# Design Notebook: An Antibody Fv Against an Anaerolineae Oxidoreductase Domain

A single tryptophan marks this target. It sits on a helix near the C-terminal end, where acidic and basic side chains crowd the sequence around it. The target is a pyruvate:ferredoxin oxidoreductase core domain-containing protein from Anaerolineae, and the chain shown may be one domain of it.

Target sequence: MDEVEGAEIGIIAFGTTRFAIEEARDRLAADGVKTSFMRLRALPVNDAVRDFVARYKRVYVIEMNRDGQMHAILQTEVPELATRLVSLAFLDGMPLTARWVVEAIDSN

Starting design, an antibody Fv of heavy chain (HC) and light chain (LC): VH: QVQLQHSGGGLEQPGGSLRISCAASGFDFSNYGMSWVRQAPGKGLQWVSTIKAVGSITHYADSVRGRFTVSRDTSKNMVYLQMNSLRVEDTALYYCVKVNFGLGFWGQGTLVTVSS VL: DIQMTQSPATLSVSPGETVTLSCRASQSIFSFLAWYRHKAGQAPMILVSGDSGRASGAPARFSGSGYGTEFTLTITSLQSEDFAVYYCLQDFTSKQTFGQGTKVEVK

Predicted starting complex, target first:
Amino acid sequence: MDEVEGAEIGIIAFGTTRFAIEEARDRLAADGVKTSFMRLRALPVNDAVRDFVARYKRVYVIEMNRDGQMHAILQTEVPELATRLVSLAFLDGMPLTARWVVEAIDSN
Amino acid sequence: QVQLQHSGGGLEQPGGSLRISCAASGFDFSNYGMSWVRQAPGKGLQWVSTIKAVGSITHYADSVRGRFTVSRDTSKNMVYLQMNSLRVEDTALYYCVKVNFGLGFWGQGTLVTVSS
Amino acid sequence: DIQMTQSPATLSVSPGETVTLSCRASQSIFSFLAWYRHKAGQAPMILVSGDSGRASGAPARFSGSGYGTEFTLTITSLQSEDFAVYYCLQDFTSKQTFGQGTKVEVK
């Protein structure tokens, strides 16, 4: 978990896509957009995840599953904060890129 | 099928004002940032300005900041560049560009000439 | 600001040759670099993006390489439409910057 003071945006990612997200966060920070980051490693969702979602105005859920399964699980686990969760599901079979992450966040 | 159609170029005097426009079609305009890039005669490409999909977020090159204003109208699929306090060095072909993994799709440009 | 330096300034080559163009950033831009071909009288065309590979619609003869500060564009089997000016662009910062261009001209 990488919490950045003054960030209004959180990013939750599941799995191994760390490098693309780290580059995207550096790019966003170069534009003055601070982000906090949590890598979700296992289920079930714990209190640390709930506390993370509660800290930010928007939380982008980045996953390699086009059906948004991790986003759906999080909506069930944190129903009172579900409107903060934004699904960013990347297409199967392609590596996640930093530009995709930046553009997806810029569009949502 | 992406199209970026320019309008509003022309001749103006130093200190004058001009607005150039770009009409977008063939994609979901509200989801993409738009940029202006210019090329002065005999020179290379110069980034001028970007407006993000969230239209309140804008960025400008130092050479135009305070003089140029980029804006967008999502209901009309339009992006605008309002150019005030024009200088001779603003003479260029101005390209409207759809942002998509960098400066992805470019219009054909509109010529702005600033001379006394 | 991040300065982008292209080399060579001009390259004189024959059709069918393979060429390599260089672009250097004044600081790390990670993978946030793109290459453009600009033929006179036409709009610039994106060819490759550093982290996304060859752009949709760009010919397969174009490939990009590099990370951090040093980047190259390779054009295999140069075609008539490839005699043009090539630009690199950093978009790591909101103040995007182009290199000064490399002119590829017929020998």

The tryptophan is target Trp100, flanked by Arg99 and followed closely by Glu103 and Asp106. A second helical stretch brings Glu23, Asp26, Arg27 and Asp31. Structures and outcomes here are all computed, not measured: plausible predictions that nobody has tested. Numbering is sequential along each chain, not an antibody scheme.

The starting design is the first reference. The model does not place it reliably on the target, so its contacts cannot be read.

## LC p.Leu33Ser with LC p.Asp51Ile

This design changes Leu33 in CDR-L1 and Asp51 in CDR-L2. The pair is predicted to be harmful, and the reference stays. Neither the old nor the new residues have a dependable placement. One possible reason is polarity: Ser33 gives up a nonpolar side chain, while Ile51 gives up a negative charge on a target that offers arginines.

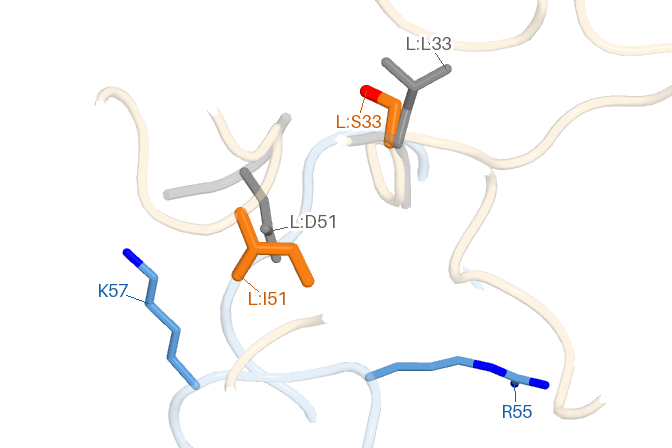
Close-up of LC p.Asp51Ile and p.Leu33Ser, with old side chains gray, new ones orange and target residues Arg55 and Lys57 blue, the old binder laid onto the new pose. Each close-up shows one of several predicted models, with close polar atoms joined by dashes; the description keeps to bonds found in a majority of the models.

## LC p.Ser31Leu with LC p.Ser49Lys

Ser31 lies in CDR-L1 and Ser49 in the light-chain framework. The predicted effect of the two substitutions is negative, so the reference is unchanged. Contacts remain unresolved before and after. Both replacements are much larger than serine, and that added bulk may be what fits poorly.

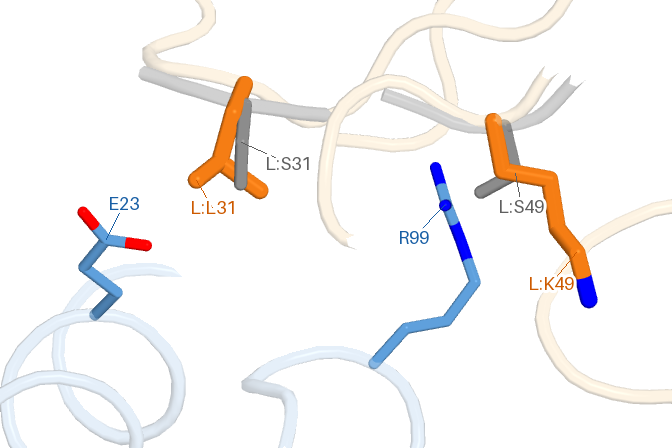
Close-up of LC p.Ser31Leu and p.Ser49Lys, with target residues Glu23 and Arg99.

## LC p.Phe92Met with LC p.Ser94His

Both substitutions fall in CDR-L3. Together they are predicted to be harmful, and the reference holds. With no trustworthy pose on either side, the contacts explain nothing directly. Methionine stays nonpolar but lacks the aromatic ring of Phe92, a loss that may matter.

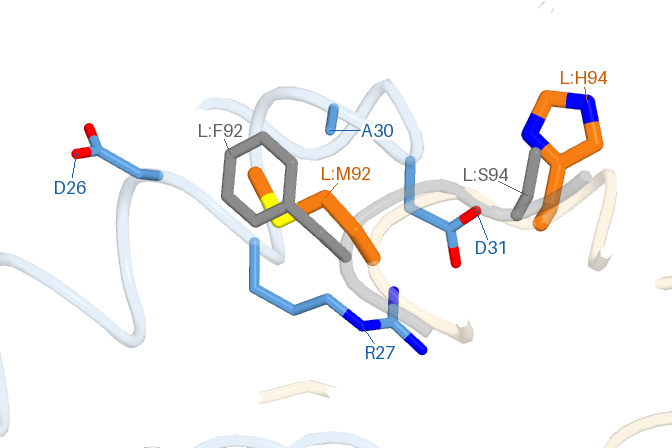
Close-up of LC p.Phe92Met and p.Ser94His, with target residues Asp26, Arg27, Ala30 and Asp31.

## HC p.Lys52His with HC p.Phe101Asn

Here Lys52 in CDR-H2 and Phe101 in CDR-H3 change together. The predicted effect is negative; the reference is kept. The model settles neither residue on the target. Histidine is mostly neutral where lysine is fully charged, so a weaker pull on the target's acidic residues is one plausible cause.

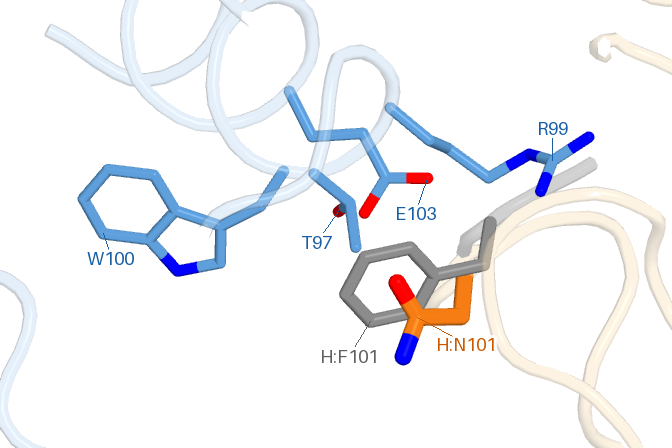
Close-up of HC p.Phe101Asn, with target residues Thr97, Arg99, Trp100 and Glu103.

## LC p.Ser31Thr with LC p.Leu33Ile

These two CDR-L1 substitutions are conservative: threonine keeps serine's hydroxyl, and isoleucine matches leucine in size and polarity. Even so, the pair is predicted to be harmful, and the reference stays. No reliable contacts exist to say why.

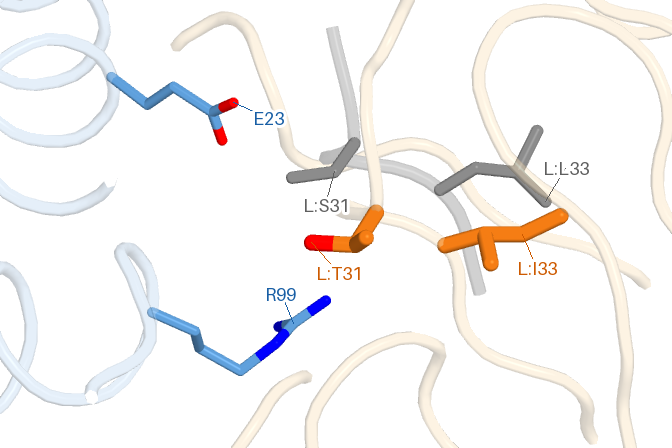
Close-up of LC p.Ser31Thr and p.Leu33Ile, with target residues Glu23 and Arg99.

## LC p.Gln96Lys

This single substitution in CDR-L3 swaps a neutral polar side chain for a positively charged one. It is predicted to be harmful, leaving the reference in place. The position has no readable contact in either design. The new charge could sit badly near one of the target's arginines, though that is only an inference.

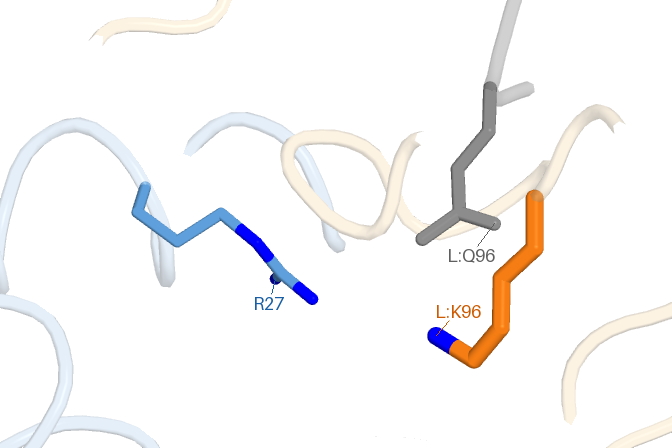
Close-up of LC p.Gln96Lys, with target residue Arg27.

## LC p.Asp51Glu with LC p.Phe92Ile

Asp51 in CDR-L2 keeps its charge but gains length, while Phe92 in CDR-L3 loses its ring. The predicted effect is negative, and the reference is retained. The contacts are again unresolved. The missing aromatic ring is a possible reason, as it is for p.Phe92Met, but neither substitution at Phe92 is tested alone.

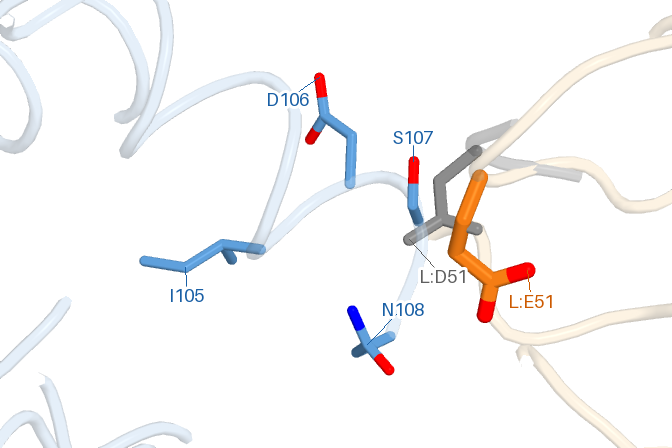
Close-up of LC p.Asp51Glu, with target residues Ile105, Asp106, Ser107 and Asn108, the old binder laid onto the new pose.

## HC p.Gly55Pro

Gly55 sits in CDR-H2, and proline replaces the smallest residue with a bulkier, more rigid one. Alone, this substitution is predicted to be harmful, so the reference does not change. The position shows no dependable contact before or after, and the cause stays open.

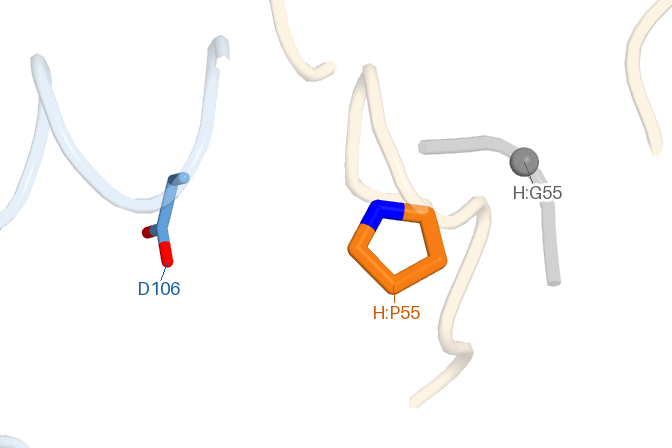
Close-up of HC p.Gly55Pro, with target residue Asp106, the old binder laid onto the new pose.

## HC p.Asn31Asp

In CDR-H1, this substitution exchanges a neutral amide for a negatively charged side chain of similar size. It is predicted to be harmful, and the reference stands. The model gives no firm contacts, but an extra negative charge may be unwelcome on a target this rich in aspartate and glutamate.

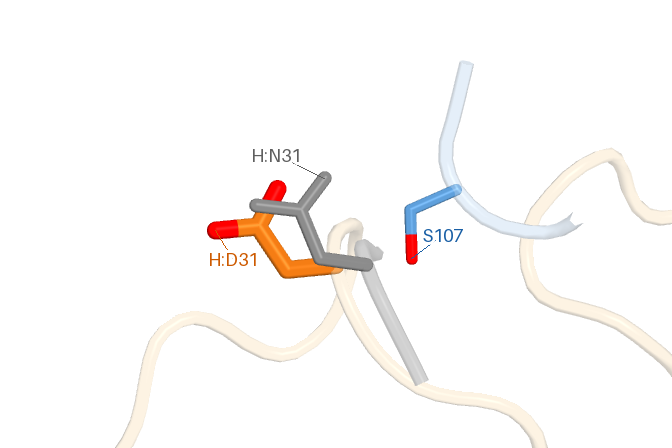
Close-up of HC p.Asn31Asp, with target residue Ser107.

## HC p.Gly55Pro with LC p.Ser52Glu

This design joins the CDR-H2 proline to a new glutamate in CDR-L2. The pair is predicted to be helpful and becomes the reference. The model now reads contacts across the interface. Pro55 has no lasting one, but Glu52 forms a salt bridge with target Arg99, hydrogen-bonds to Thr97 and rests against both.

Since p.Gly55Pro alone is predicted to be harmful, the gain depends on Glu52 being present. Its negative charge opposite Arg99 is the likely reason, although Glu52 is not tried without Pro55.

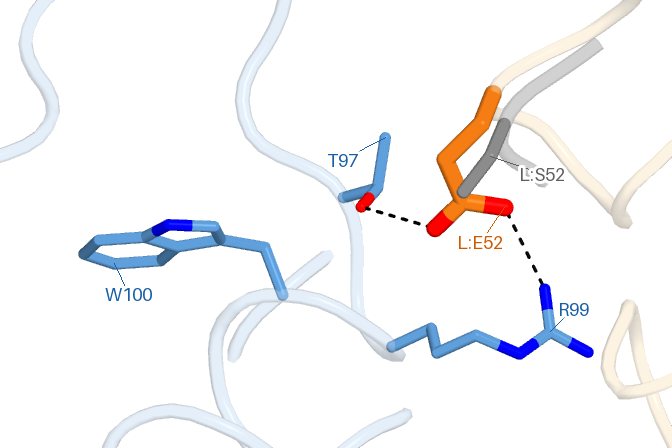
Close-up of LC p.Ser52Glu, with target residues Thr97, Arg99 and Trp100.

## HC p.Val99Asn

Val99 is in CDR-H3. Replacing it with asparagine is predicted to be harmful, and the reference with Pro55 and Glu52 remains. Val99 only grazes target Glu103, and Asn99 loses even that. Elsewhere, the backbone hydrogen bond between HC Val54 and target Asp106 disappears, a more substantial loss. LC Asp91 also no longer sits near the like-charged Glu103, which should help rather than hurt.

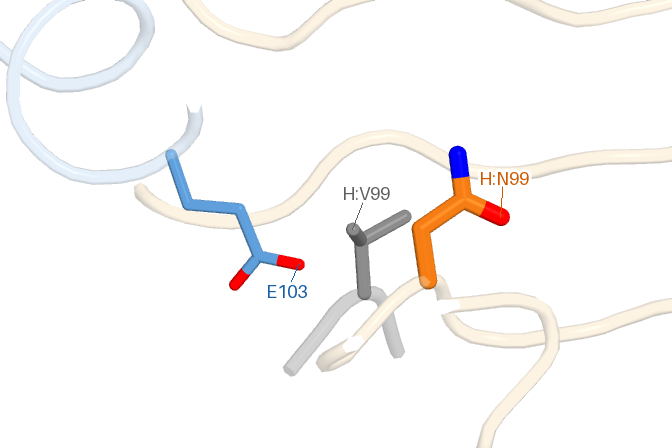
Close-up of HC p.Val99Asn, with target residue Glu103.

## LC p.Leu33Val

This design returns to Leu33 in CDR-L1, now with valine. The substitution is predicted to be helpful, and Val33 joins the reference. Leu33 has only a glancing contact with target Arg99; at Val33, the backbone hydrogen-bonds to that arginine. LC Tyr67, in the framework, also comes to rest against target Phe19.

Valine is smaller than leucine yet still nonpolar, which may let the loop sit closer. Serine is not nonpolar and isoleucine is not smaller, so both earlier results fit, though each came with a second substitution.

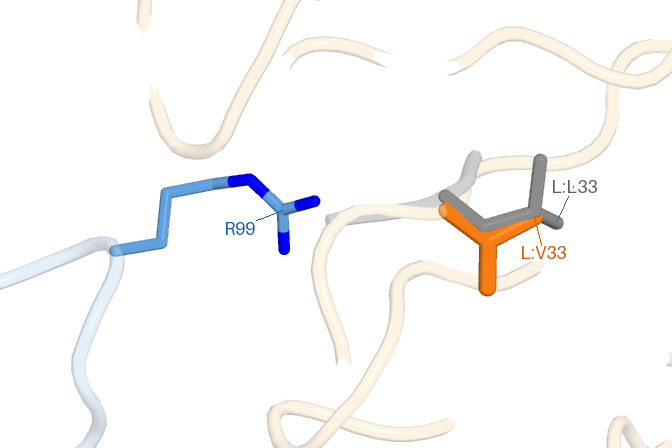
Close-up of LC p.Leu33Val, with target residue Arg99.

## HC p.Val99Asn with LC Val33 in place

The same CDR-H3 substitution is now made on the updated reference. It is again predicted to be harmful, and the reference keeps Val99. As before, a faint touch on target Glu103 vanishes. This time HC Ala53 also loses its contact with target Ser107. Asparagine's greater polarity brings no compensating contact.

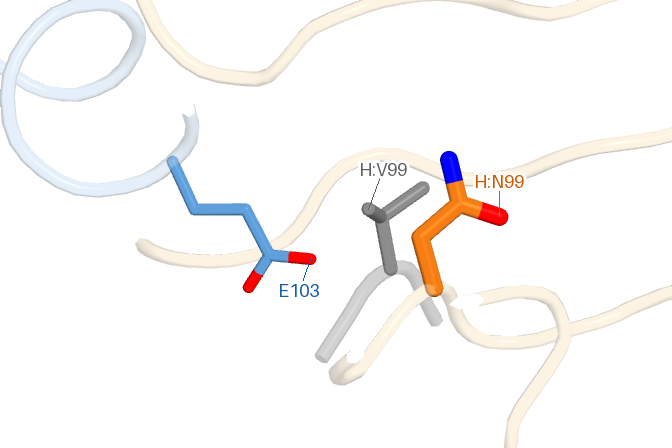
Close-up of HC p.Val99Asn, with target residue Glu103.

## HC p.Asn100Phe with HC p.Gly102Arg

Two neighbouring CDR-H3 positions take on large side chains. The predicted effect is strongly negative, and the reference is unchanged. In the reference, Asn100 lightly meets target Glu103 and the backbone of Gly102 hydrogen-bonds to it. In the new design the model no longer places the binder reliably.

Arginine could in principle attract Glu103, so crowding by the added bulk is the likelier explanation. The two substitutions cannot be separated.

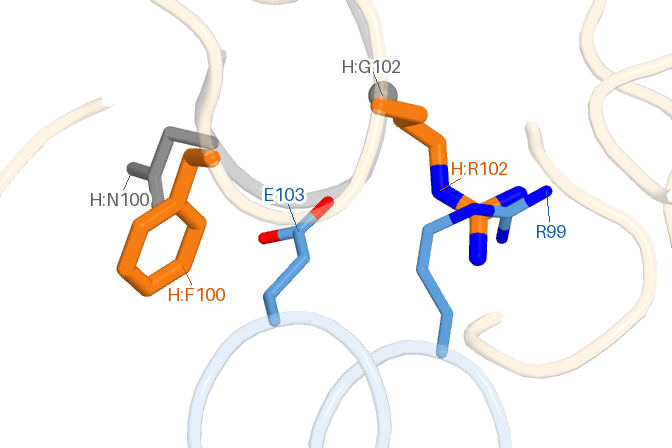
Close-up of HC p.Gly102Arg and p.Asn100Phe, with target residues Arg99 and Glu103, the variant laid onto the earlier design's pose.

## LC p.Glu52Leu with LC p.Ser94Leu

Leucine replaces Glu52 in CDR-L2 and Ser94 in CDR-L3. The pair is predicted to be severely harmful, and the reference stays. Glu52 holds target Arg99 and Thr97, while Ser94 hydrogen-bonds to target Asp31 through both backbone and side chain. With leucine at both positions, the dependable pose is gone.

Leucine can supply neither the charge nor the side-chain hydrogen bonds, a likely cause, but the share of each position is unknown.

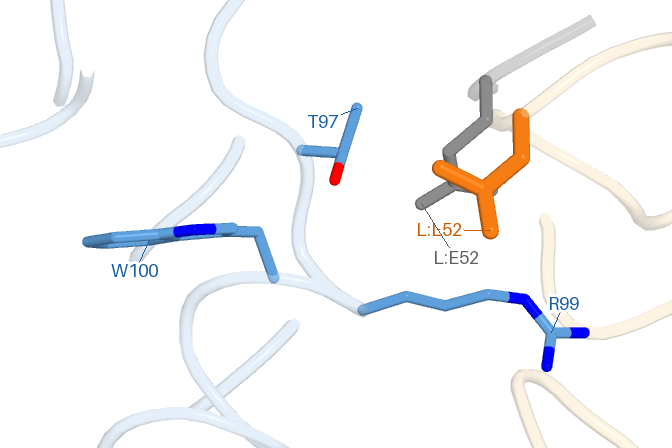
Close-up of LC p.Glu52Leu, with target residues Thr97, Arg99 and Trp100.

## HC p.Ala53Tyr

Ala53 is a small CDR-H2 residue, and tyrosine is far larger. The substitution is predicted to be strongly harmful, so the reference keeps alanine. Both side chains rest against target Ser107, so the local contact does not account for the drop. What disappears is a hydrogen bond from LC Ser49 to target Arg99. Tyrosine's bulk may shift how the two chains sit.

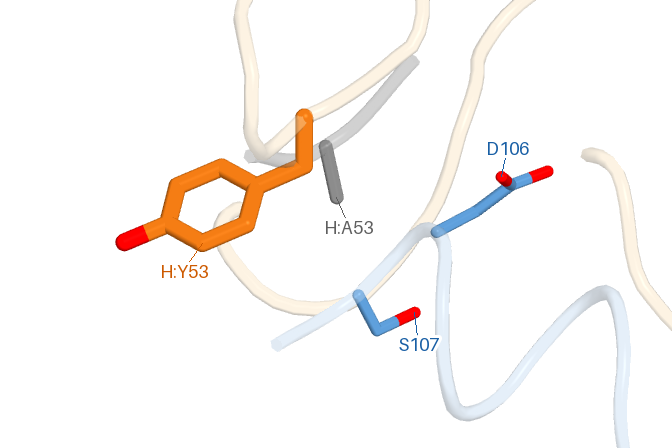
Close-up of HC p.Ala53Tyr, with target residues Asp106 and Ser107.

## HC p.Ile57Val with LC p.Phe30Lys

Ile57 is in CDR-H2 and Phe30 in CDR-L1. Together the substitutions are predicted to be very helpful, and both enter the reference. Position 57 has no lasting target contact with either residue. Phe30 lies against target Glu23 and Asp26; Lys30 keeps that contact and adds a salt bridge with Asp26.

Other contacts shift too. HC Lys52 gains a salt bridge with target Asp31, and LC Asp51 moves against Ala98, hydrogen-bonds to its backbone and leaves the vicinity of like-charged Glu23. In exchange, Ala53 loses Ser107 and the Val33 backbone loses its bond to Arg99. A positive charge facing acidic residues is the likely reason for the gain, though p.Phe30Lys is not isolated.

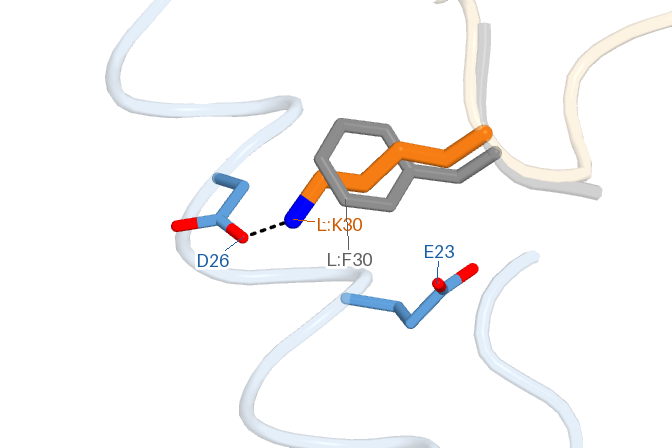
Close-up of LC p.Phe30Lys, with target residues Glu23 and Asp26.

## HC p.Val99Asn with LC p.Lys95Pro

The CDR-H3 asparagine appears here with a proline in CDR-L3. The pair is predicted to be harmless, about level with the reference, which is kept. Position 99 just reaches target Glu103 either way, and position 95 has no lasting contact.

HC Phe101 gains a contact with Glu103, but backbone hydrogen bonds from HC Asn31 to Ser107 and HC Val54 to Asp106 are lost, as is Lys52's packing against Asp106. LC Asp51 also returns close to Glu23. These changes do not clearly explain an even result.

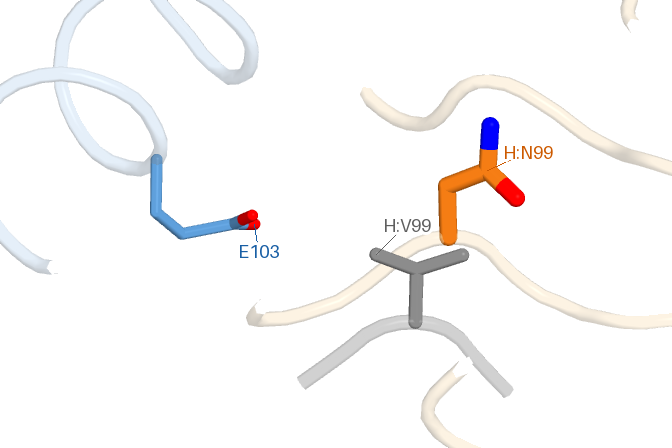
Close-up of HC p.Val99Asn, with target residue Glu103.

## The best design

The best design is the last reference: HC Pro55 and Val57 with LC Lys30, Val33 and Glu52. It is predicted to be far better than the start, with a confidently modelled interface.

Final design: VH: QVQLQHSGGGLEQPGGSLRISCAASGFDFSNYGMSWVRQAPGKGLQWVSTIKAVPSVTHYADSVRGRFTVSRDTSKNMVYLQMNSLRVEDTALYYCVKVNFGLGFWGQGTLVTVSS VL: DIQMTQSPATLSVSPGETVTLSCRASQSIKSFVAWYRHKAGQAPMILVSGDEGRASGAPARFSGSGYGTEFTLTITSLQSEDFAVYYCLQDFTSKQTFGQGTKVEVK

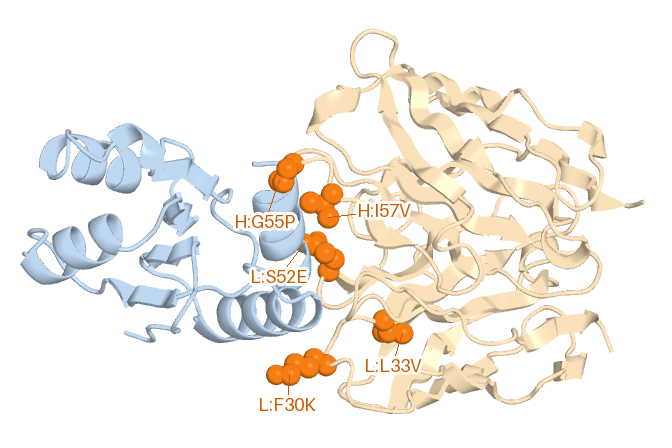
The whole final complex, with the target pale blue, the binder pale orange and the side chains that differ from the start as orange spheres.

## What this target wants from a binder

The predictions favor matching charge to each part of the surface. Around target Arg99 and Thr97, LC position 52 suits an acidic side chain that can also hydrogen-bond. LC Asp91, never varied, forms salt bridges with Arg27 and Arg99. LC Asp51 hydrogen-bonds to the backbone of Ala98 and Arg99; losing its charge or lengthening it coincides with worse predictions, but only in paired designs.

Facing Glu23 and Asp26, LC position 30 appears to want a long, positively charged side chain, with the caution that Lys30 arrived alongside HC Val57. HC Lys52 plays a similar part, bridging Asp31 and Asp106. LC Ser94 hydrogen-bonds to Asp31, and both larger replacements did poorly in pairs.

Aromatic residues fill the space between the charges. LC Phe92 lies against Asp26, Arg27 and Ala30, LC Phe32 against Arg27 and Val102, and HC Phe101 against Arg99 and Trp100. Phe32 is untested, and the evidence at the other two comes from pairs. LC position 33 favors a compact nonpolar residue.

The heavy chain relies heavily on its backbone: Asn31 reaches Ser107, Val54 reaches Asp106, and Phe101 and Gly102 reach Glu103. Here the predictions favor restraint. Avoid a negative charge at HC 31, a bulky ring at HC 53 and, more tentatively, large side chains at HC 100 and 102. Asparagine at HC 99 never helps, and lysine at LC 96 is unfavorable in the one design that tries it. Proline at HC 55 is best treated as acceptable only alongside LC Glu52.